# Fitting a minibinder to a gamma-glutamylcyclotransferase-like domain

A binder for this site has to cover greasy side chains without stranding the polar groups that lie among them. The target, a bacterial gamma-glutamylcyclotransferase AIG2-like domain-containing protein, presents small helical residues, aromatic rings, acidic side chains and loop backbone close together. Burying the nonpolar surface is favorable, but any polar group buried with it needs a partner to replace water.

All structures and binding outcomes here are computational predictions, not experimental measurements.

Target sequence: MQKLFSYGTLQLESVQLATFARRLEGRKDSLKGYVLRDLQITDPHVLKVSGKAVHQILVLTNQENDQVEGMVFDLTEAELVKADEYEVDDYVRIKVCLVSGIEAWVYAHRSTLG

Starting binder, a 93-residue minibinder: QAMEILRKAMRALKSYKGPLTYRDGRFILSIRNYAIILREDDGGGYSLRVIRFDDDDEDEEILKEVTFEITKEEYLEFLALLIRRAKGYRFPR

Predicted complex (target, then binder):
């Protein structure tokens, strides 16, 4: 079993069912040294439908007082592959140590990986 | 006609990919001259909205739109499809 920390839509039951065909059991946890930052969505169709639309990306700050709250889930190796498919393009999966001491995967934006 | 716009949007989905976003309970896939929106409504219902845009206009004017009330099973099936056809930015949280 692999551990995945989610701060976003993988926490939603609908995304879990659509992606994994099951509900996931999660535990609250936090990731220190990061923040969520808004980026403006520029797609004109999205803007027309939702107005001012933004999305959040995970950004490393290395500041001890910064943290991001989320949920940690247990996934099989096959399910982790499906999560990779859900998070394609600008995100990469990295290994982190959560506030609880759990080692887990998290998806971070490519631009934040130095 | 409502079914014609849906059929054309589904045909576009089979041939192309586009950005998928999530905001305020809505998944929005932008593909070619269409937007496909899945929403869980207040009160527990589900809807699929399909919008056709005029891409010849700088303002992205809406030419036609239709909304279908759908079951939870249909909502999950459409969501899985949109996820498979997504390319570009996603907004995991």
């Amino acid at each position: 079993m692999q551990k995945l920390f989610s701060y976003g839509t993988l926490q939603l039951e609908s995304v879990q069912l659509a992606t994994f065909a099951r509900r996931l059991e999660g535990r609250k946890d936090s990731l220190k040294g990061y923040v969520l930052r808004d980026l403006q969505i520029t797609d004109p169709h999205v803007l027309k439908v939702s107005g001012k639309a933004v999305h959040q990306i995970l950004v490393l700050t290395n500041q001890e007082n910064d943290q991001v709250e989320g949920m940690v889930f247990d996934l099989t190796e096959a399910e982790l592959v499906k999560a990779d498919e859900y998070e394609v393009d600008d995100y990469v999966r990295i290994k982190v140590c959560l506030v609880s001491g759990i080692e887990a995967w998290v998806y971070a934006h490519r631009s934040t990986l130095g | 006609q409502a079914m014609e716009i849906l059929r054309k949007a589904m045909r576009a989905l089979k041939s192309y990919k586009g950005p998928l976003t999530y905001r305020d309970g809505r998944f929005i896939l932008s593909i070619r001259n269409y937007a496909i929106i899945l929403r869980e409504d207040d009160g527990g219902g589900y809807s699929l909205r399909v919008i056709r845009f005029d891409d010849d206009d700088e303002d992205e004017e809406i030419l036609k739109e239709v909304t279908f009330e759908i079951t939870k099973e249909e909502y999950l099936e459409f969501l899985a499809l949109l996820i498979r056809r997504a390319k570009g930015y996603r907004f995991p949280r």

At the start, the binder's strands lie against the target's Ile41 to Ala53 stretch, its second helix meets target Ser14, Leu17 and Ala18, and its C-terminal tail reaches target Ser6 to Thr9. Each variant carries two substitutions in the binder and is compared with the incumbent, the best design so far.

## Arg23Leu and Ser30Gln

With Arg23Leu and Ser30Gln, the modelled interaction gets weaker. In the first strand, Leu23 trades arginine's contact with target Ala53 for Ile41, Ser50 and Lys52. In the second, Ser30 hydrogen-bonds to target Asp43 and His45, whereas Gln30 keeps only His45. The longer amide may overshoot a spot that suits a short hydroxyl, though either substitution could be responsible.

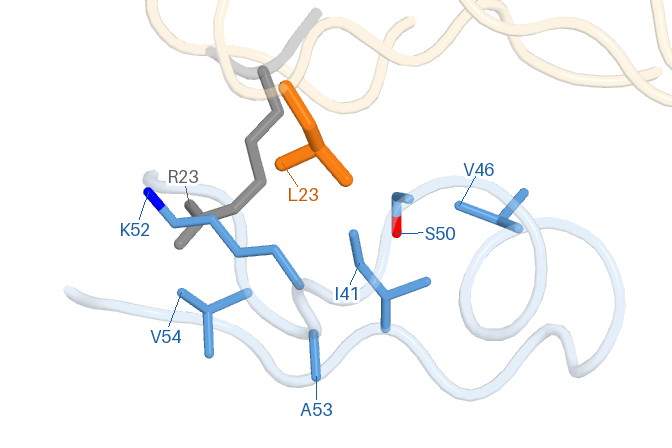
Arg23Leu near target Ile41, Ser50, Lys52 and Ala53, with the old side chain gray, the new one orange and target residues blue. Each close-up shows one of several predicted models, with close polar atoms joined by dashes; the text follows the consensus of the predictions, so the two can differ.

## Ile28Met and Phe91Asn

The predicted effect of Ile28Met with Phe91Asn is negative. Flexible Met28 leaves target Val49, the partner of the branched isoleucine, for Val46 and Ser50. In the tail, Phe91 only grazes target Thr9 and His55, and Asn91 finds no lasting partner. Binder Ser30 also loses its bond to target Asp43, so the cost may be partly indirect.

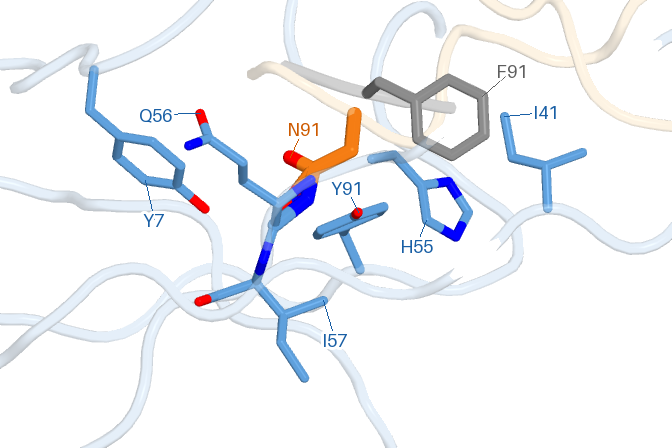
Phe91Asn near target Tyr7, His55 and Gln56.

## Tyr89Phe and Phe91Tyr

Combining Tyr89Phe and Phe91Tyr makes the design less likely to bind, by the model. The pair moves a hydroxyl from one tail ring to another. Phe89 gives up packing against target Ile41, while Tyr91 settles against target Tyr86 and Glu87. Binder Arg93 loses a backbone bond to target Gly8, suggesting that the rearrangement loosens the tail's tip.

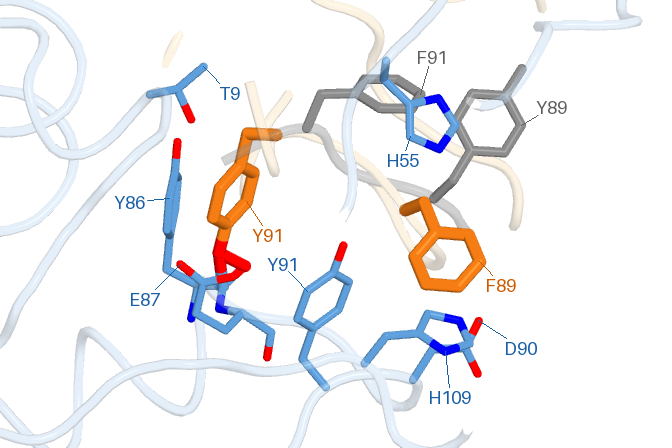
Phe91Tyr and Tyr89Phe among target Thr9, His55, Tyr86, Glu87 and Tyr91.

## Pro92Ile and Arg93His

Pro92Ile and Arg93His strengthen the modelled interaction, and this variant becomes the incumbent. Pro92 only skims the target, but Ile92 packs against target Tyr86 and Glu87 and makes a backbone hydrogen bond to Glu87. Replacing proline adds a backbone NH and frees the chain to turn.

His93 keeps arginine's links to target Ser6, Tyr7 and Gly8, adds packing against Tyr91 and Tyr107, and hydrogen-bonds to Glu87. A compact, polar ring plausibly suits this mix of aromatics and an acid, although the credit cannot be divided between the substitutions.

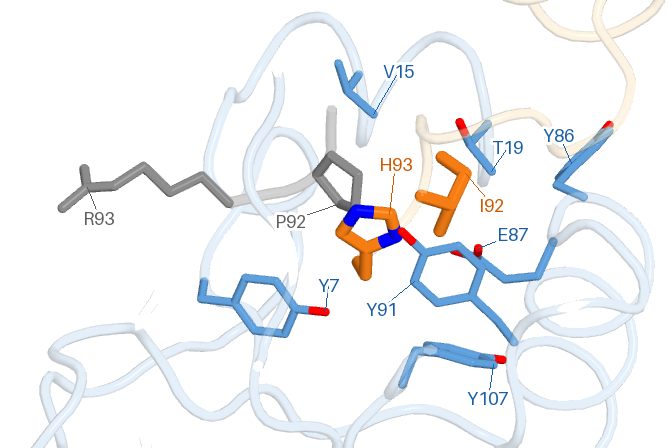
Arg93His and Pro92Ile near target Tyr7, Tyr86, Glu87, Tyr91 and Tyr107, with the old binder laid onto the new pose.

## Ile83Leu and Arg90Pro

Adding Ile83Leu and Arg90Pro has a positive predicted effect, and both are carried forward. In the second helix, Leu83 keeps the contact with target Tyr86 and also reaches Ala18. Pro90 exchanges arginine's hydrogen bond to target His55 for packing against target Tyr91, and binder Lys87 gains a salt bridge with target Glu85. Leucine favors helices and proline restricts loops, so either could help hold the binder in shape.

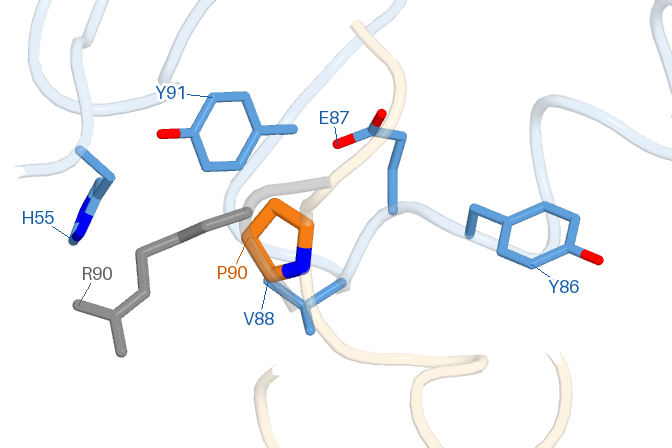
Arg90Pro near target His55, Glu87 and Tyr91.

## Ala35Phe and Leu79Trp

After Ala35Phe and Leu79Trp, the design is far less likely to bind, by the model, which cannot place it reliably. In the incumbent, Ala35 of the third strand brushes target Val49, and helical Leu79 rests on target Ser14 and Ala18. Both replacements are much bulkier, so crowding is a reasonable guess, but there are no dependable new contacts to confirm it.

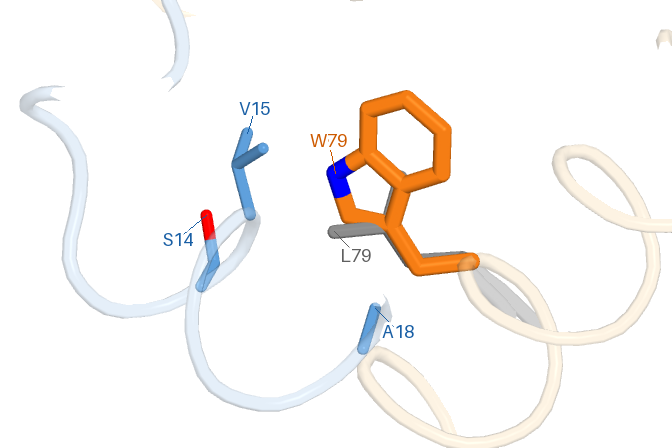
Leu79Trp beside target Ser14, Val15 and Ala18.

## Tyr22Lys and Ile92Met

The modelled interaction gets much weaker with Tyr22Lys and Ile92Met. The first-strand Tyr22 covers target Thr9 and Leu12, while Lys22 keeps only Leu12 and brings a charge to a partly greasy patch. The incumbent's Ile92 now touches target Val15, Ala83 and Tyr86 and bonds backbone to backbone with Leu10. Met92 loses that bond and shifts to Thr19, Tyr86 and Glu87. Either loss could matter.

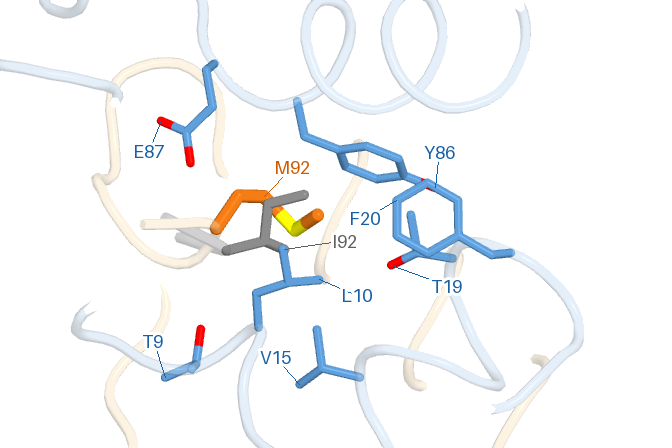
Ile92Met among target Leu10, Val15, Thr19, Tyr86 and Glu87.

## Leu76Tyr and Phe91Leu

Leu76Tyr together with Phe91Leu has a strongly negative predicted effect. Helical Tyr76 meets the same target residues as leucine, Ser14 and Leu17. Leu91 retains a backbone bond to target Thr9 but loses the packing that the ring makes there in the incumbent. Binder Lys87 also loses its salt bridge to target Glu85. These modest changes do not fully explain so large a drop.

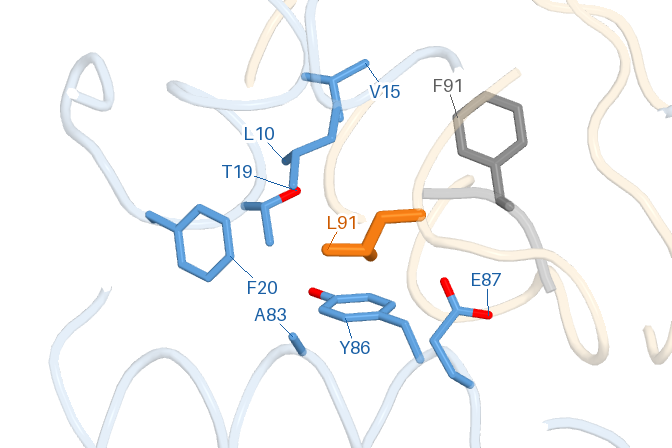
Phe91Leu near target Leu10, Val15, Tyr86 and Glu87.

## Ile92Phe and His93Ile

Ile92Phe and His93Ile leave the modelled interaction about the same, and the incumbent stays. Phe92 packs on target Leu10 and makes a backbone bond to Thr9. Ile93 keeps packing against target Glu87 and Tyr107 and a backbone bond to Glu87, but drops histidine's links to Ser6 through Thr9. The tail seems able to sit in more than one way, with new contacts perhaps offsetting those lost.

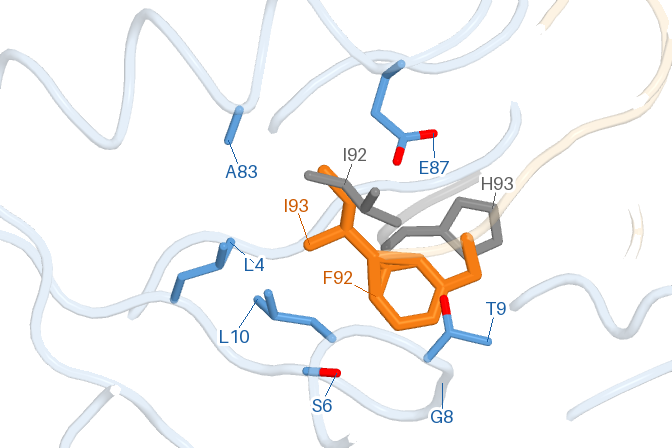
His93Ile and Ile92Phe near target Ser6, Gly8, Thr9, Leu10 and Glu87.

## Ser30Arg and Ala80Leu

With Ser30Arg and Ala80Leu, binding becomes much less likely, by the model. Arginine might seem a natural partner for target Asp43, yet Arg30 loses that hydrogen bond, as glutamine did, and lies against target His45 and Val46. Binder Phe53 also comes away from target His45 and Lys48. Leu80 touches only target Ala18, as alanine does, so its extra bulk finds no new partner.

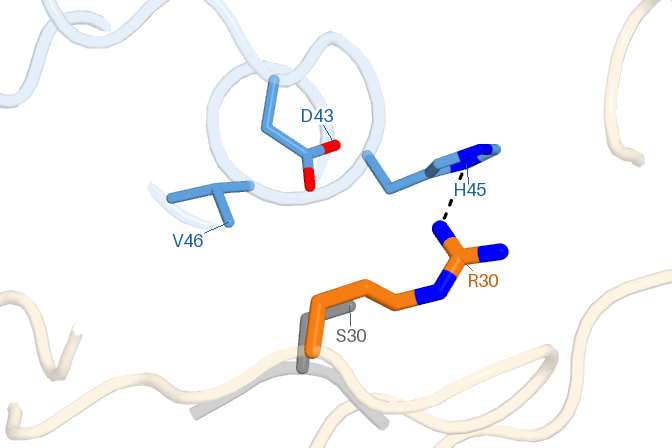
Ser30Arg beside target Asp43, His45 and Val46.

## Lys72Glu and Leu79Ile

Lys72Glu and Leu79Ile sharply weaken the modelled interaction. Neither side chain at helical position 72 holds a steady target contact, though a charge reversal can act at a distance. Ile79 keeps target Ala18 but loses Ser14, and the bonds from binder Lys87 to target Glu85 and binder Ile92 to target Leu10 disappear. Isoleucine branches closer to the backbone than leucine, which may alter how the helix seats.

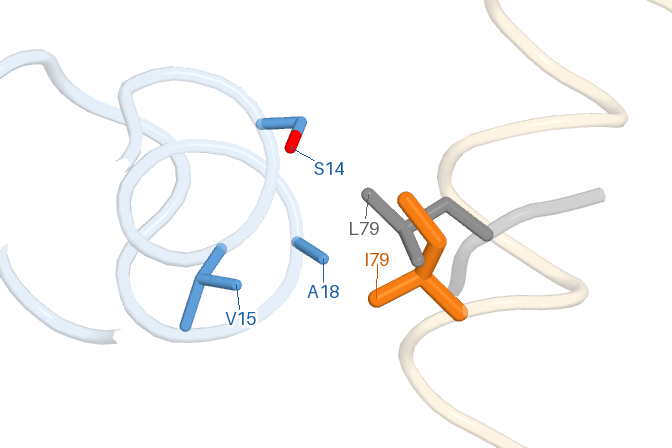
Leu79Ile facing target Ser14, Val15 and Ala18.

## Ile37Met and Ile92Val

The predicted effect is negative for Ile37Met with Ile92Val. Met37, in the third strand, preserves the contact with target Val49. Val92 is just one carbon smaller than isoleucine, yet it loses the packing on target Val15, Ala83 and Tyr86 and the backbone bond to Leu10, merely brushing Thr9. Valine may be too small to anchor the tail, although binder Ile28 and Ser30 lose contacts too.

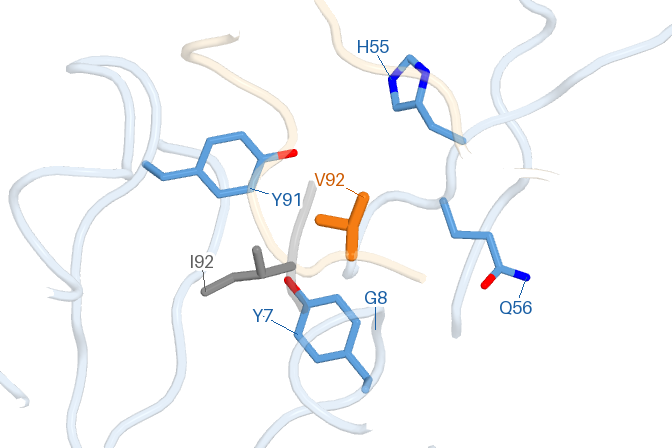
Ile92Val near target Tyr7, Gly8, His55 and Tyr91, with the old binder laid onto the new pose.

## Tyr34Phe and Tyr75His

Tyr34Phe and Tyr75His make the design more likely to bind, by the model, and it takes over as incumbent. In the third strand, position 34 only skims target His45 with either ring. Helical His75 has less contact with target Ser14 than tyrosine had, while binder Glu40 gains a hydrogen bond to that serine. The smaller ring may make room for this polar partner, but the substituted residues' own contacts do not explain the gain.

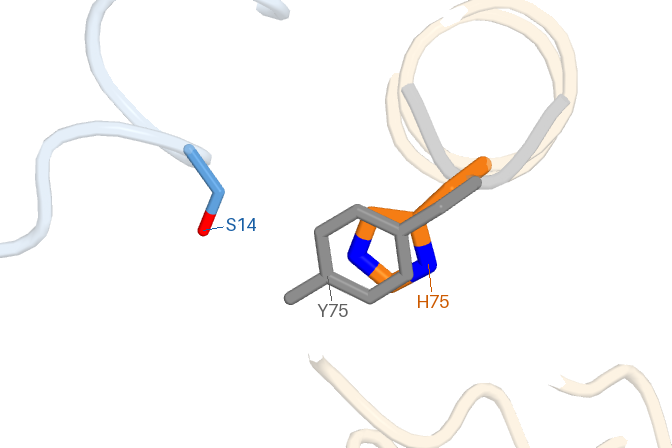
Tyr75His beside target Ser14.

## Ile36Leu and Glu60Leu

For Ile36Leu with Glu60Leu, the predicted effect is strongly negative, and no trustworthy complex emerges. The incumbent's Glu60, in a loop, packs against target Pro44 and hydrogen-bonds to His45, a bond that leucine's side chain cannot make. Ile36, in the third strand, has no steady target contact, so any harm there would probably act through the binder's fold.

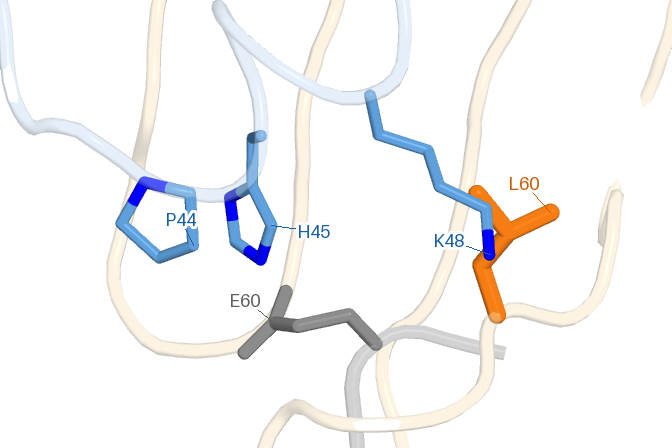
Glu60Leu near target Pro44, His45 and Lys48, with the variant laid onto the earlier design's pose.

## Tyr22Trp and Ala80Pro

Tyr22Trp and Ala80Pro leave the design far less likely to bind, by the model, and its placement is uncertain. Tryptophan would need more room than tyrosine over target Thr9 and Leu12. Proline cannot donate a helical backbone hydrogen bond and may kink the helix where Ala80 meets target Ala18. Both explanations rest on chemistry alone.

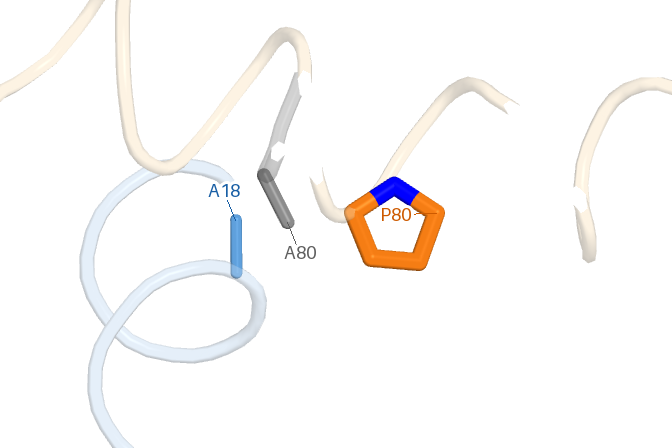
Ala80Pro opposite target Ala18, with the variant laid onto the earlier design's pose.

## Thr21Phe and Tyr22Phe

The modelled interaction weakens with Thr21Phe and Tyr22Phe. In the first strand, Phe21 keeps threonine's contacts with target Ile41 and His55 and adds Val46, while Phe22 still covers target Thr9 and Leu12. However, binder Pro19 loses target Asp43 and binder Phe27 loses target Leu12. The larger residue at 21 may displace its neighbors, or the missing hydroxyls may matter.

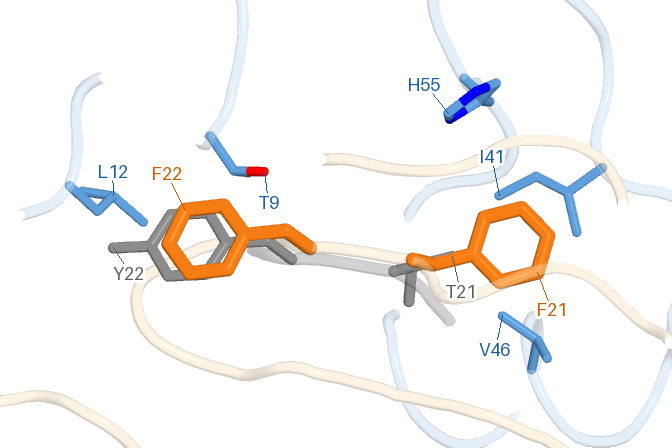
Thr21Phe and Tyr22Phe against target Thr9, Leu12, Ile41, Val46 and His55.

## Thr21Phe and Arg32Gly

Pairing Thr21Phe with Arg32Gly has a large negative predicted effect, with no reliable binding arrangement. The incumbent's Arg32 bonds to target His45 through its backbone. Glycine could do likewise in principle, but its flexibility may unsettle that loop, adding to any crowding from Phe21 near target Ile41.

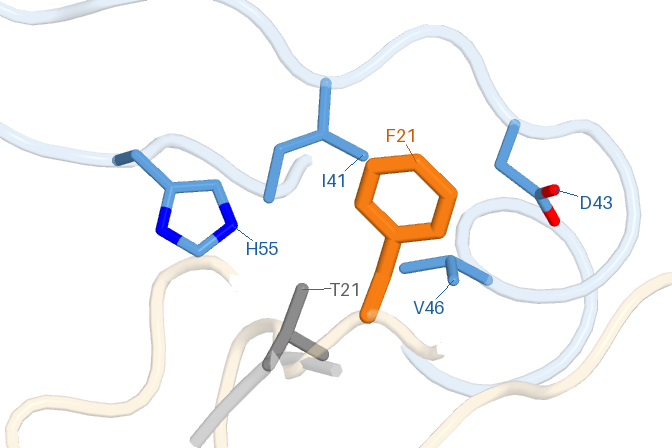
Thr21Phe near target Ile41, Asp43, Val46 and His55, with the variant laid onto the earlier design's pose.

## Thr21Phe and Leu76Val

Thr21Phe with Leu76Val makes the modelled interaction much weaker, and the binder's position is in doubt. Valine is shorter and less suited to helices than leucine, so it may fall short of target Ser14 and Leu17. Every variant containing Phe21 fares worse, which casts suspicion on it, though it never appears alone.

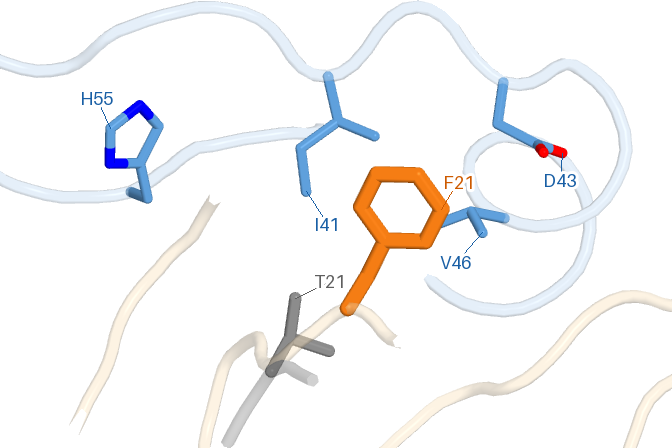
Thr21Phe among target Ile41, Asp43, Val46 and His55.

## What this target wants from a binder

The best design carries Tyr34Phe, Tyr75His, Ile83Leu, Arg90Pro, Pro92Ile and Arg93His. By the model, it is far more likely to bind than the starting design, and its interface is predicted with confidence.

Final binder: QAMEILRKAMRALKSYKGPLTYRDGRFILSIRNFAIILREDDGGGYSLRVIRFDDDDEDEEILKEVTFEITKEEHLEFLALLLRRAKGYPFIH

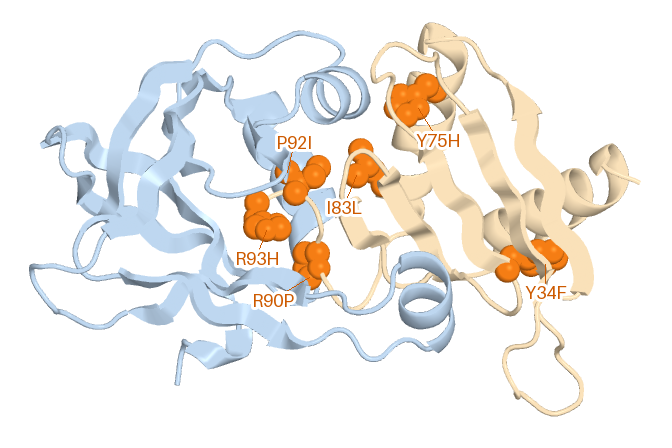
The whole final complex, with the target pale blue, the binder pale orange and side chains that differ from the start as orange spheres.

Because substitutions come in pairs, the preferences at individual positions are inferences. In the binder's tail, the predictions favor Pro90 against target Tyr91, Phe91 against target Thr9, and a sizeable hydrophobic residue at 92, where the final design's isoleucine meets target Leu10, Thr19 and Tyr86. His93 ties the tail's backbone to target Ser6, Gly8 and Thr9, although Phe92 with Ile93 does about as well.

Along the second helix, they favor leucines at 76, 79 and 83 and a small alanine at 80, covering target Ser14, Val15, Leu17, Ala18 and Tyr86. On the strands, they favor compact Thr21 by target Ile41, Tyr22 over target Thr9 and Leu12, and isoleucines at 28 and 37 against target Val49. Target His45 appears to want polar partners, supplied by binder Ser30, Glu60 and the backbone of Arg32, with the short serine also reaching target Asp43.

The predictions argue against extra bulk at binder positions 21 and 30, against giving up Phe91 or Glu60, and against enlarging, rebranching or kinking the helical face at 76, 79 and 80.